The target is a PqqD family protein from an Oscillospiraceae bacterium.

Target sequence: MPPWWPFRECKRRIDMIRSDEFIKRKIGTQFVIVAVGTASKKFSGMISVNSTGSFIWDQLEKNITMDELVAALTDYYDIDAETARRDAEGFVDTLKGVGAIAE

Starting nanobody, numbered sequentially along the chain: EVQLVESGGGLVQPGGSLRLSCAASGGTSPNYSLGWFRQAPGKEREFVAAISGRREIRAYADSVKGRFTISADNSKNTAYLQMNSLKPEDTAVYYCAKFKYNGRPDWGQGTLVTVSS

Backbone model:
């Protein structure tokens, strides 16, 4: 059963935290997220993120709700809450799909 | 609930190209974020590529990097997978999926890609 294939619900919480089996590395002016440890045997690929994605990844180091993440974005960037939510939801949705969000 | 319809699959010779499409409908969001997965007969479904709707993130499996390109046209609620330099090991049913941080993914029905002489 693939680890990135969530066919059964494990949690009903609204908070999120990144998996500690994925790490961010800087390559030149870009950031990549790669699987390490056991996850590297299940996910063999490269996740490229822009500066906004890198910021969101950092916020996910500790448990955070979507509302808190949106507030962090509007506090750090000159963007409205609607834009911040679209960015955050899209990024976290994609991370969930590749298995980089802890259950 | 969003409904996803894949298209563009078919029979192609090794070295050929195909472009898959995933059209989204019935959802509440005009922006589009998705992943592509594939499943060959007798194998587990595996990750191929993913993109966020605002392009903060792009991801590719090592097996397709450099050959496949994921893109999106948010005005058409459609995402694409351009597959170049196709190999027999790319033969599979290709599924698009929309991931949700707070729920189960929405999956399409799949489109068959056969790479054979």
């Amino acid at each position: 059963m693939p680890p990135w294939w969530p066919f059964r619900e494990c949690k009903r919480r609204i908070d999120m935290i990144r998996s500690d089996e994925f790490i961010k590395r800087k390559i030149g002016t870009q950031f990549v997220i790669v699987a390490v440890g056991t996850a590297s045997k299940k996910f063999s690929g490269m996740i490229s993120v822009n500066s906004t994605g890198s910021f969101i990844w950092d916020q996910l180091e500790k448990n955070i709700t979507m509302d808190e993440l949106v507030a962090a974005l509007t506090d750090y960037y000159d963007i409205d809450a609607e834009t911040a939510r679209r960015d955050a939801e899209g990024f976290v949705d994609t991370l969930k799909g590749v298995g980089a969000i802890a259950e | 609930e969003v409904q996803l319809v894949e298209s563009g699959g078919g029979l192609v010779q090794p070295g050929g190209s195909l472009r898959l499409s995933c059209a989204a409908s019935g959802g509440t969001s005009p922006n589009y974020s998705l992943g592509w997965f594939r499943q060959a007969p007798g194998k587990e479904r595996e990750f191929v590529a993913a993109i966020s709707g605002r392009r903060e993130i792009r991801a590719y499996a090592d097996s397709v990097k450099g050959r496949f390109t994921i893109s999106a046209d948010n005005s058409k609620n459609t995402a694409y997978l351009q597959m170049n330099s196709l190999k027999p090991e790319d033969t599979a049913v290709y599924y698009c999926a929309k991931f949700k941080y707070n729920g189960r993914p929405d999956w399409g029905q799949g489109t068959l890609v056969t790479v054979s002489s």

Nothing here has been assayed, and every structure and every effect on binding is a computed prediction.

## Round 1: Ser52Asp

The sequence containing Ser52Asp is predicted to bind far more loosely than the starting design, which remains the baseline. Ser52, in the binder's CDR2, rests against Gly90 on a target helix, whereas the aspartate variant finds no reliable binding position. A glycine lets a partner approach the helix closely, and that tight spot probably cannot accommodate a larger, charged side chain.

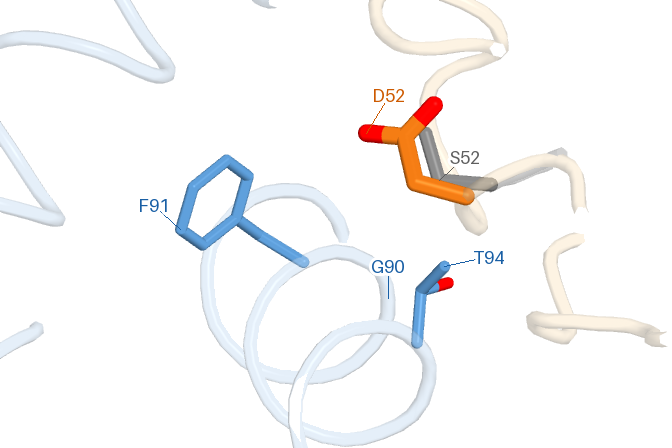
Ser52Asp laid onto the earlier pose near target Gly90, Phe91 and Thr94, with the old side chain in gray, the new one in orange and target residues in blue. Only one of the repeated predictions is pictured each time, with dashes for its possible hydrogen bonds; only those that persist from model to model count as bonds in the text.

## Round 2: Tyr101Phe

Tyr101Phe sharply reduces predicted affinity and is dropped. In the binder's CDR3, Tyr101 lies against target Met16, Met66, Glu89 and Val92, with backbone hydrogen bonding to Asp93 and Lys96. Phenylalanine keeps all of this except the contact with Glu89. The site may prefer a side chain with a polar tip, though so small a change in contacts does not explain so large a loss.

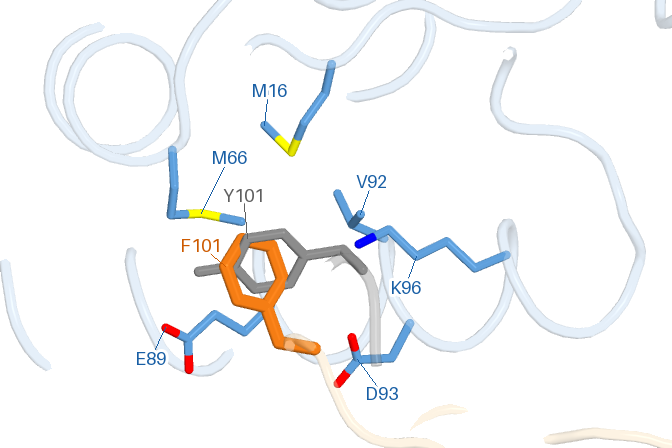
Tyr101Phe with target Met16, Met66, Glu89, Val92, Asp93 and Lys96.

## Round 3: Phe99Glu

Once Phe99Glu is made, the modelled interaction is badly undermined, so the baseline stands. The binder's Phe99, in CDR3, covers Asp93 and Gly97 on the target helix. With glutamate there, no convincing complex forms. The likely cost is twofold: a flat packing surface disappears, and a negative charge arrives beside the target's aspartate.

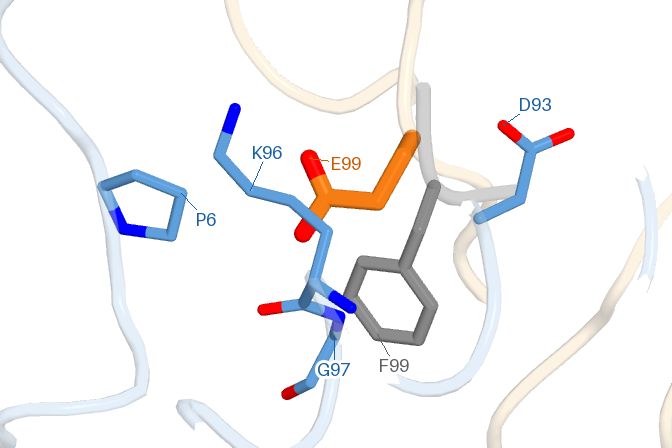
Phe99Glu laid onto the earlier pose, with target Pro6, Asp93, Lys96 and Gly97.

## Round 4: Ala50Thr

The predicted outcome of Ala50Thr is a large loss of engagement, and alanine stays. This CDR2 residue of the binder only grazes target Thr94, yet the threonine variant has no dependable pose. Light contact need not mean spare room, and a branched side chain may crowd the helix or neighbouring binder residues.

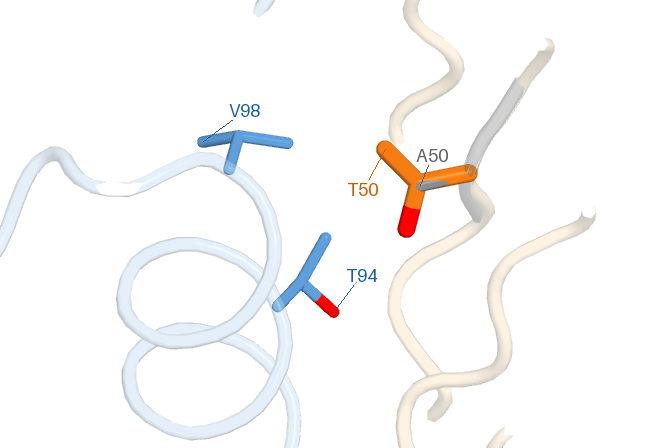
Ala50Thr laid onto the earlier pose, with target Thr94 and Val98.

## Round 5: Tyr101Arg

The sequence containing Tyr101Arg is predicted to bind more tightly and becomes the baseline. Arginine retains tyrosine's packing against target Met16, Met66 and Val92 and its backbone hydrogen bonding to Asp93 and Lys96. Like phenylalanine, it gives up Glu89, so that contact cannot be what separates the outcomes. A long stem with a polar, positive tip plausibly suits a site where greasy residues border acidic ones, although no salt bridge appears in this pose.

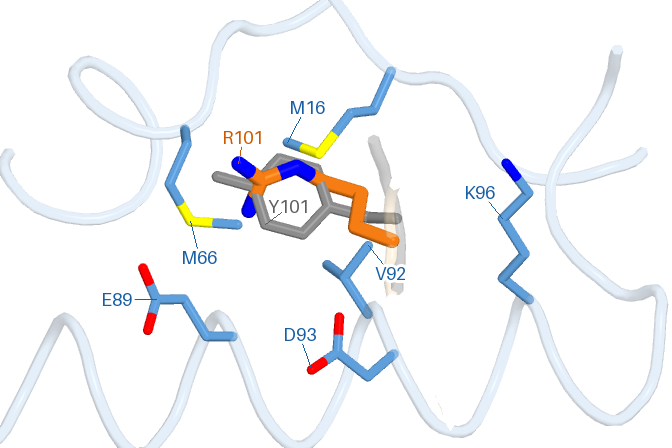
Tyr101Arg with target Met16, Met66, Glu89, Val92, Asp93 and Lys96.

## Round 6: Ser52Asp

Tried on the Arg101 baseline, Ser52Asp is a strongly affinity-reducing change in the prediction and is discarded. Serine sits against target Gly90, and aspartate again leaves the binder without a credible pose. The gain in CDR3 does not rescue what looks like a local clash of size or charge.

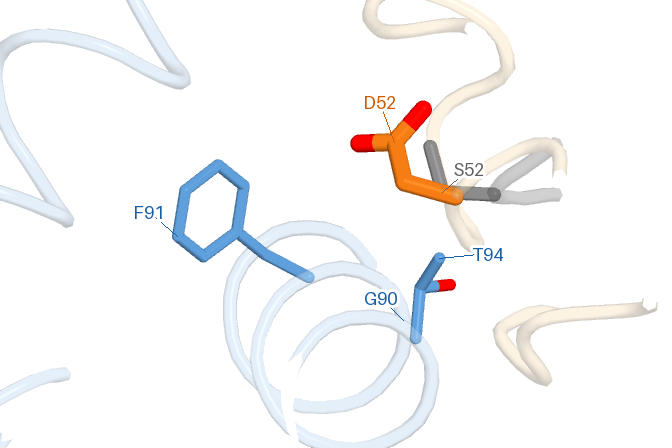
Ser52Asp laid onto the earlier pose, with target Gly90, Phe91 and Thr94.

## Round 7: Glu56Leu

With Glu56Leu in place, the computed interaction is strengthened, and the swap is carried forward. The binder's Glu56, in CDR2, touches target Phe91 and Asp87, bringing like charges together. Leucine keeps both contacts and the backbone hydrogen bond with target Asn50, and adds packing against Asn50 and Thr52. Relief of repulsion and better nonpolar coverage probably both help. Elsewhere, binder Asn31 gains a hydrogen bond to target Asp93, while binder Arg54 stops packing against target Arg86.

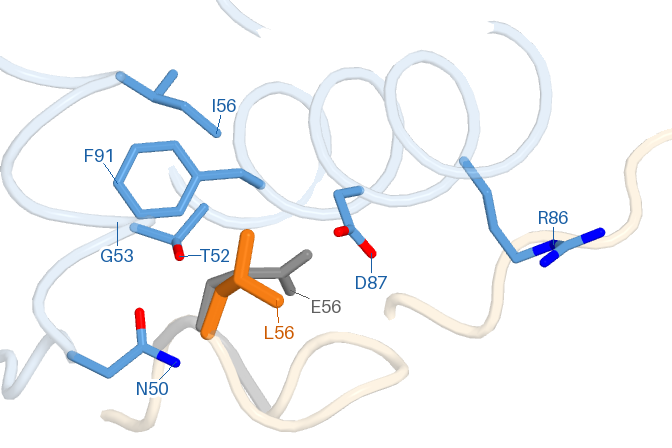
Glu56Leu with target Asn50, Thr52, Asp87, Phe91 and nearby residues.

## Round 8: Phe99Tyr

For modelled engagement of the target, Phe99Tyr is a large loss, and the baseline is unchanged. Tyrosine still meets target Asp93 but loses phenylalanine's contact with Gly97. The binder's Asn31, Leu56 and Arg101 also lose contacts with target Asp93, Asn50 and Met66 respectively, although Arg101 gains a salt bridge to Glu89. The added hydroxyl may keep the ring from seating against the helix.

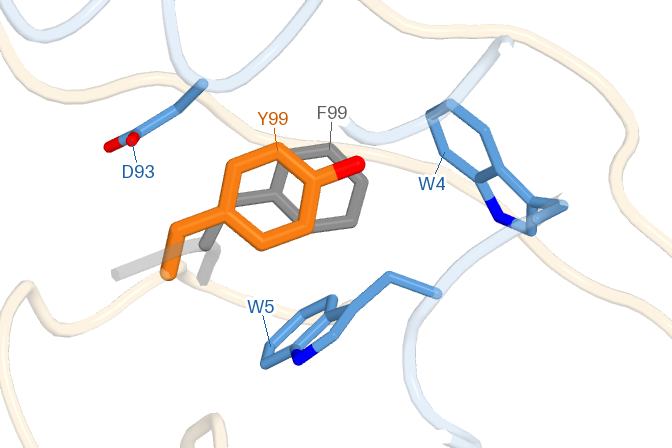
Phe99Tyr, with the old binder laid onto the new pose, beside target Trp4, Trp5 and Asp93.

## Round 9: Asn31Ile

The sequence containing Asn31Ile is expected to bind about as tightly as the baseline and is not adopted. Asn31, in the binder's CDR1, touches target Gly90 and hydrogen bonds to Asp93, while isoleucine makes no lasting contact. Its neighbours may compensate, as binder Tyr32 picks up target Arg86 and binder Ser33 picks up Gly90. Binder Arg101 meanwhile lets go of target Val92.

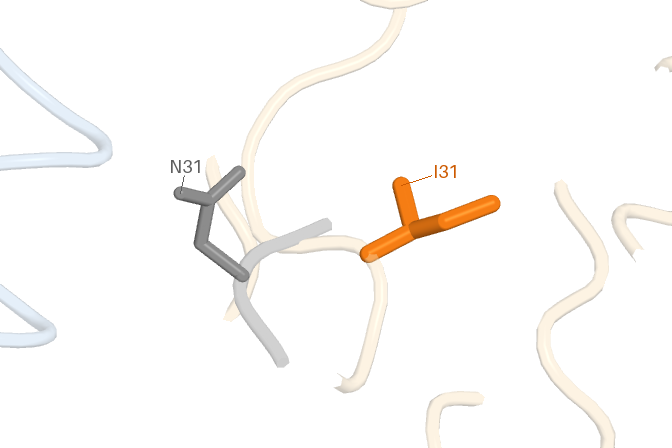
Asn31Ile, with the old binder laid onto the new pose and no target residue close enough to draw.

## Round 10: Leu56Asp

Leu56Asp lowers predicted affinity steeply, so leucine is retained. The binder's Leu56 fits against target Asn50, Thr52, Asp87 and Phe91, but the aspartate variant cannot be placed with confidence. This is consistent with round 7: an acid here probably repels Asp87, and aspartate offers even less hydrocarbon than glutamate to lay against Phe91.

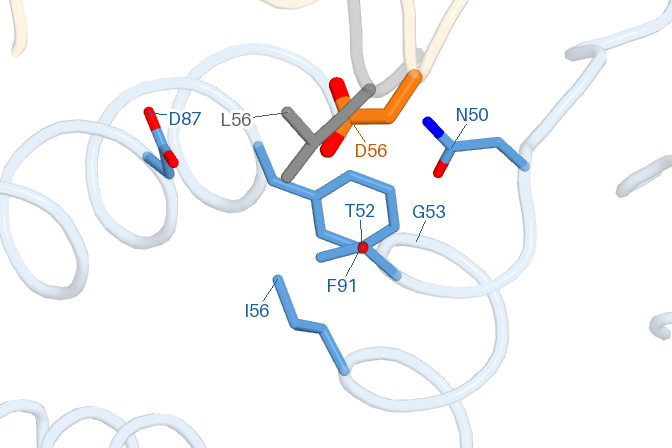
Leu56Asp with target Asn50, Thr52, Asp87, Phe91 and nearby residues.

## Round 11: Pro105Val

Once Pro105Val is made, the predicted interaction is roughly preserved, and the baseline keeps proline. This CDR3 residue of the binder touches target Phe7, whereas valine has no persistent partner. Binder Arg101 trades packing against target Met66 and Val92 for salt bridges to Glu89 and Asp93, and binder Asn31 loses its hydrogen bond to Asp93. Either these changes offset one another or they matter little.

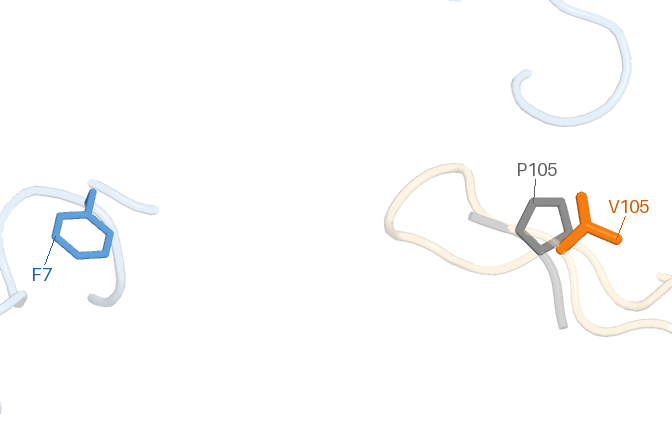
Pro105Val beside target Phe7.

## Round 12: Arg58Thr

The computed outcome of Arg58Thr is improved engagement, making this the new baseline. Both residues, in the binder's CDR2, form the same backbone hydrogen bond with Ser48 on a target strand. The only other contact change is the loss of binder Asn31's hydrogen bond to target Asp93, so the contacts do not explain the gain. Threonine favors extended backbone and may steady the strand pairing.

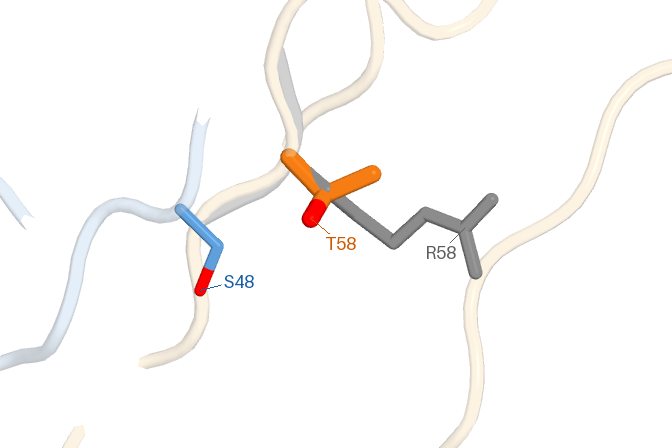
Arg58Thr beside target Ser48.

## Round 13: Pro105Trp

The sequence containing Pro105Trp is predicted to bind more loosely and is set aside. In this baseline, the binder's proline just brushes target Trp4, while tryptophan reaches Gly97. Binder Arg101 gains a salt bridge to target Glu89 but leaves Met66 and Val92, and binder Leu56 stops packing against target Asn50. Valine was tolerated, so the bulk of tryptophan is a likelier problem than the loss of proline.

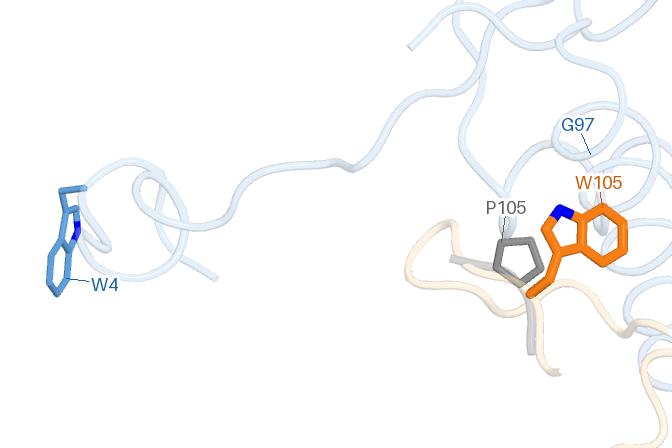
Pro105Trp with target Trp4 and Gly97.

## Round 14: Asn31Ile

On the Thr58 baseline, Asn31Ile is essentially affinity-neutral in the prediction and is not kept. Neither side chain now holds a steady contact with the target. Binder Phe99 gains target Thr94, while binder Leu56 loses packing against Asn50 and Arg101 against Met66 and Val92. Together with round 9, this suggests that binder position 31 contributes little.

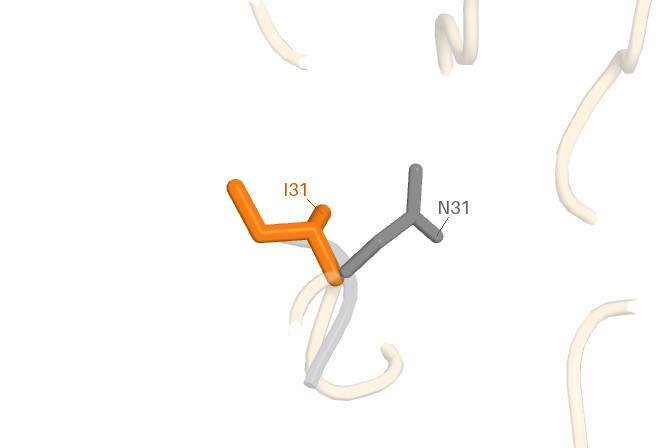
Asn31Ile, with no target residue near enough to be drawn.

## Round 15: Ser33Gly

After Ser33Gly, the modelled interaction stays about as strong, and serine remains in the baseline. The binder's Ser33, in CDR1, lies against target Gly90 and Asp93 and hydrogen bonds to Thr94, including its backbone. Glycine only skims Gly90 and Thr94. The serine's bonds may do little more than replace those it would make with water.

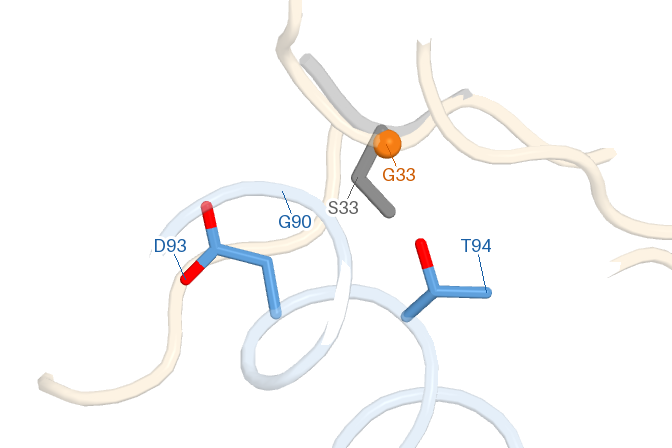
Ser33Gly with target Gly90, Asp93 and Thr94.

## Round 16: Leu56Phe

The predicted result of Leu56Phe is a loss of engagement, so the swap is dropped. At this binder position, phenylalanine keeps leucine's backbone hydrogen bond to target Asn50 and its packing against Asn50, Thr52, Asp87 and Phe91. The contacts therefore offer no explanation, though a larger, rigid ring may fit this patch less comfortably.

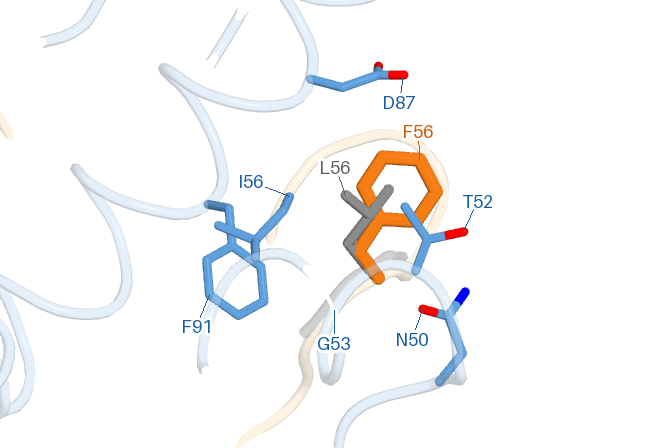
Leu56Phe with target Asn50, Thr52, Asp87, Phe91 and nearby residues.

## Round 17: Ala59Trp

The sequence containing Ala59Trp is predicted to bind much more loosely, leaving the baseline as it is. The binder's Ala59, in CDR2, touches target Ile47. Tryptophan also reaches Val49, Phe91, Leu95 and Val98, but the pose shifts. Binder Ser33 moves its hydrogen bonding from target Thr94 to Gly90, and binder Arg54 exchanges its salt bridge with target Asp87 for a backbone hydrogen bond, ending up near the like-charged Arg86. The ring probably displaces the binder by forcing into a groove that binder Ile57 already fills.

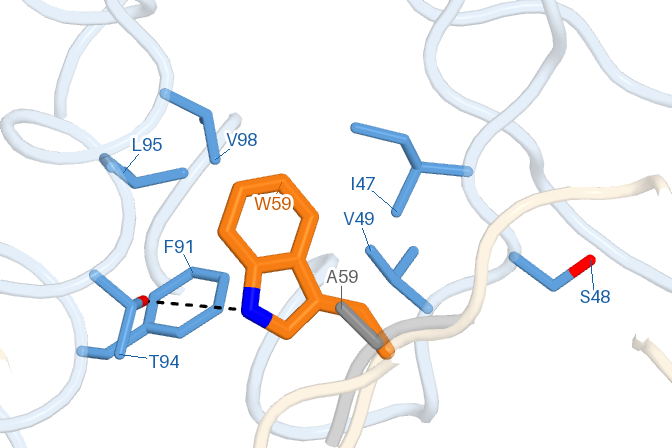
Ala59Trp, with the old binder laid onto the new pose, among target Ile47, Val49, Phe91, Leu95, Val98 and neighbours.

## Round 18: Ile57Leu

Ile57Leu is close to affinity-neutral in the computed complex, and isoleucine stays. Either residue in the binder's CDR2 contacts target Ile47, Val49, Phe91, Thr94 and Leu95, suggesting that the groove accepts both aliphatic shapes. Binder Ser33 loses its hydrogen bonding to target Thr94, and Arg54 its packing against Asp87. In exchange, binder Phe99 reaches target Thr94 and Arg101 forms a salt bridge with Asp93.

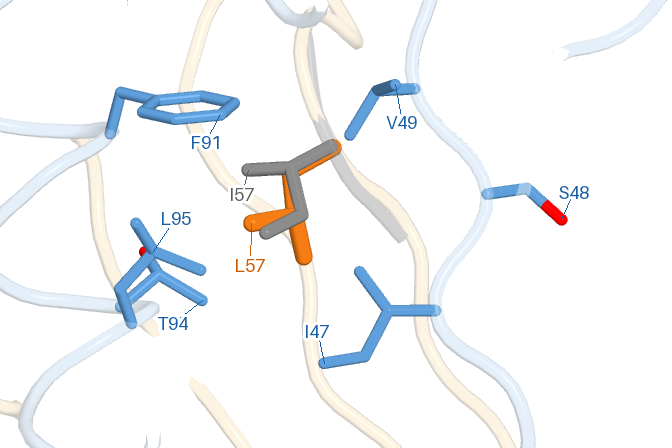
Ile57Leu with target Ile47, Ser48, Val49, Phe91, Thr94 and Leu95.

## The resulting design

The best design overall carries Tyr101Arg, Glu56Leu and Arg58Thr. It is predicted to bind far better than the starting nanobody, and its interface is modelled with confidence.

Final sequence: EVQLVESGGGLVQPGGSLRLSCAASGGTSPNYSLGWFRQAPGKEREFVAAISGRRLITAYADSVKGRFTISADNSKNTAYLQMNSLKPEDTAVYYCAKFKRNGRPDWGQGTLVTVSS

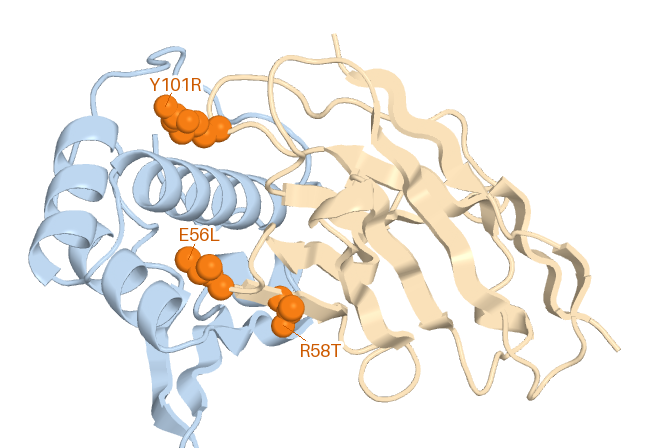
The whole final complex, with the target in pale blue, the binder in pale orange and side chains that differ from the start as orange spheres.

## What this target wants

The predictions favor a binder that pairs with the target's exposed strand while covering the adjacent helix. Binder Leu56, Thr58, Tyr60 and Asp62 make backbone hydrogen bonds with target Asn50, Ser48, Met46 and Ser44 respectively. Along this stretch, threonine is preferred to arginine at binder position 58, and position 56 does best with a medium aliphatic side chain rather than an acid or phenylalanine. Isoleucine or leucine at binder position 57 fills the hydrophobic groove between strand and helix, while binder Phe47 covers target Phe43 and Val98.

Against the helix, the predictions favor keeping binder Ala50 and Ser52 small, with plain phenylalanine at 99 over target Asp93 and Gly97. Arginine is the best residue tried at binder position 101, where it combines packing, backbone hydrogen bonding and a polar tip. Binder positions 31 and 33 tolerate the swaps tried, as does 105 with valine.

The main things to avoid are acids at binder positions 52, 56 and 99, which face a helix bearing Asp87, Glu89 and Asp93, and tryptophan at 59 or 105. Even modest changes, such as threonine at 50, tyrosine at 99 or phenylalanine at 101, carry large predicted costs. Extra contacts and salt bridges are not reliable signs of progress here, and the swaps that improve predicted binding all leave the existing backbone hydrogen bonds at their positions intact.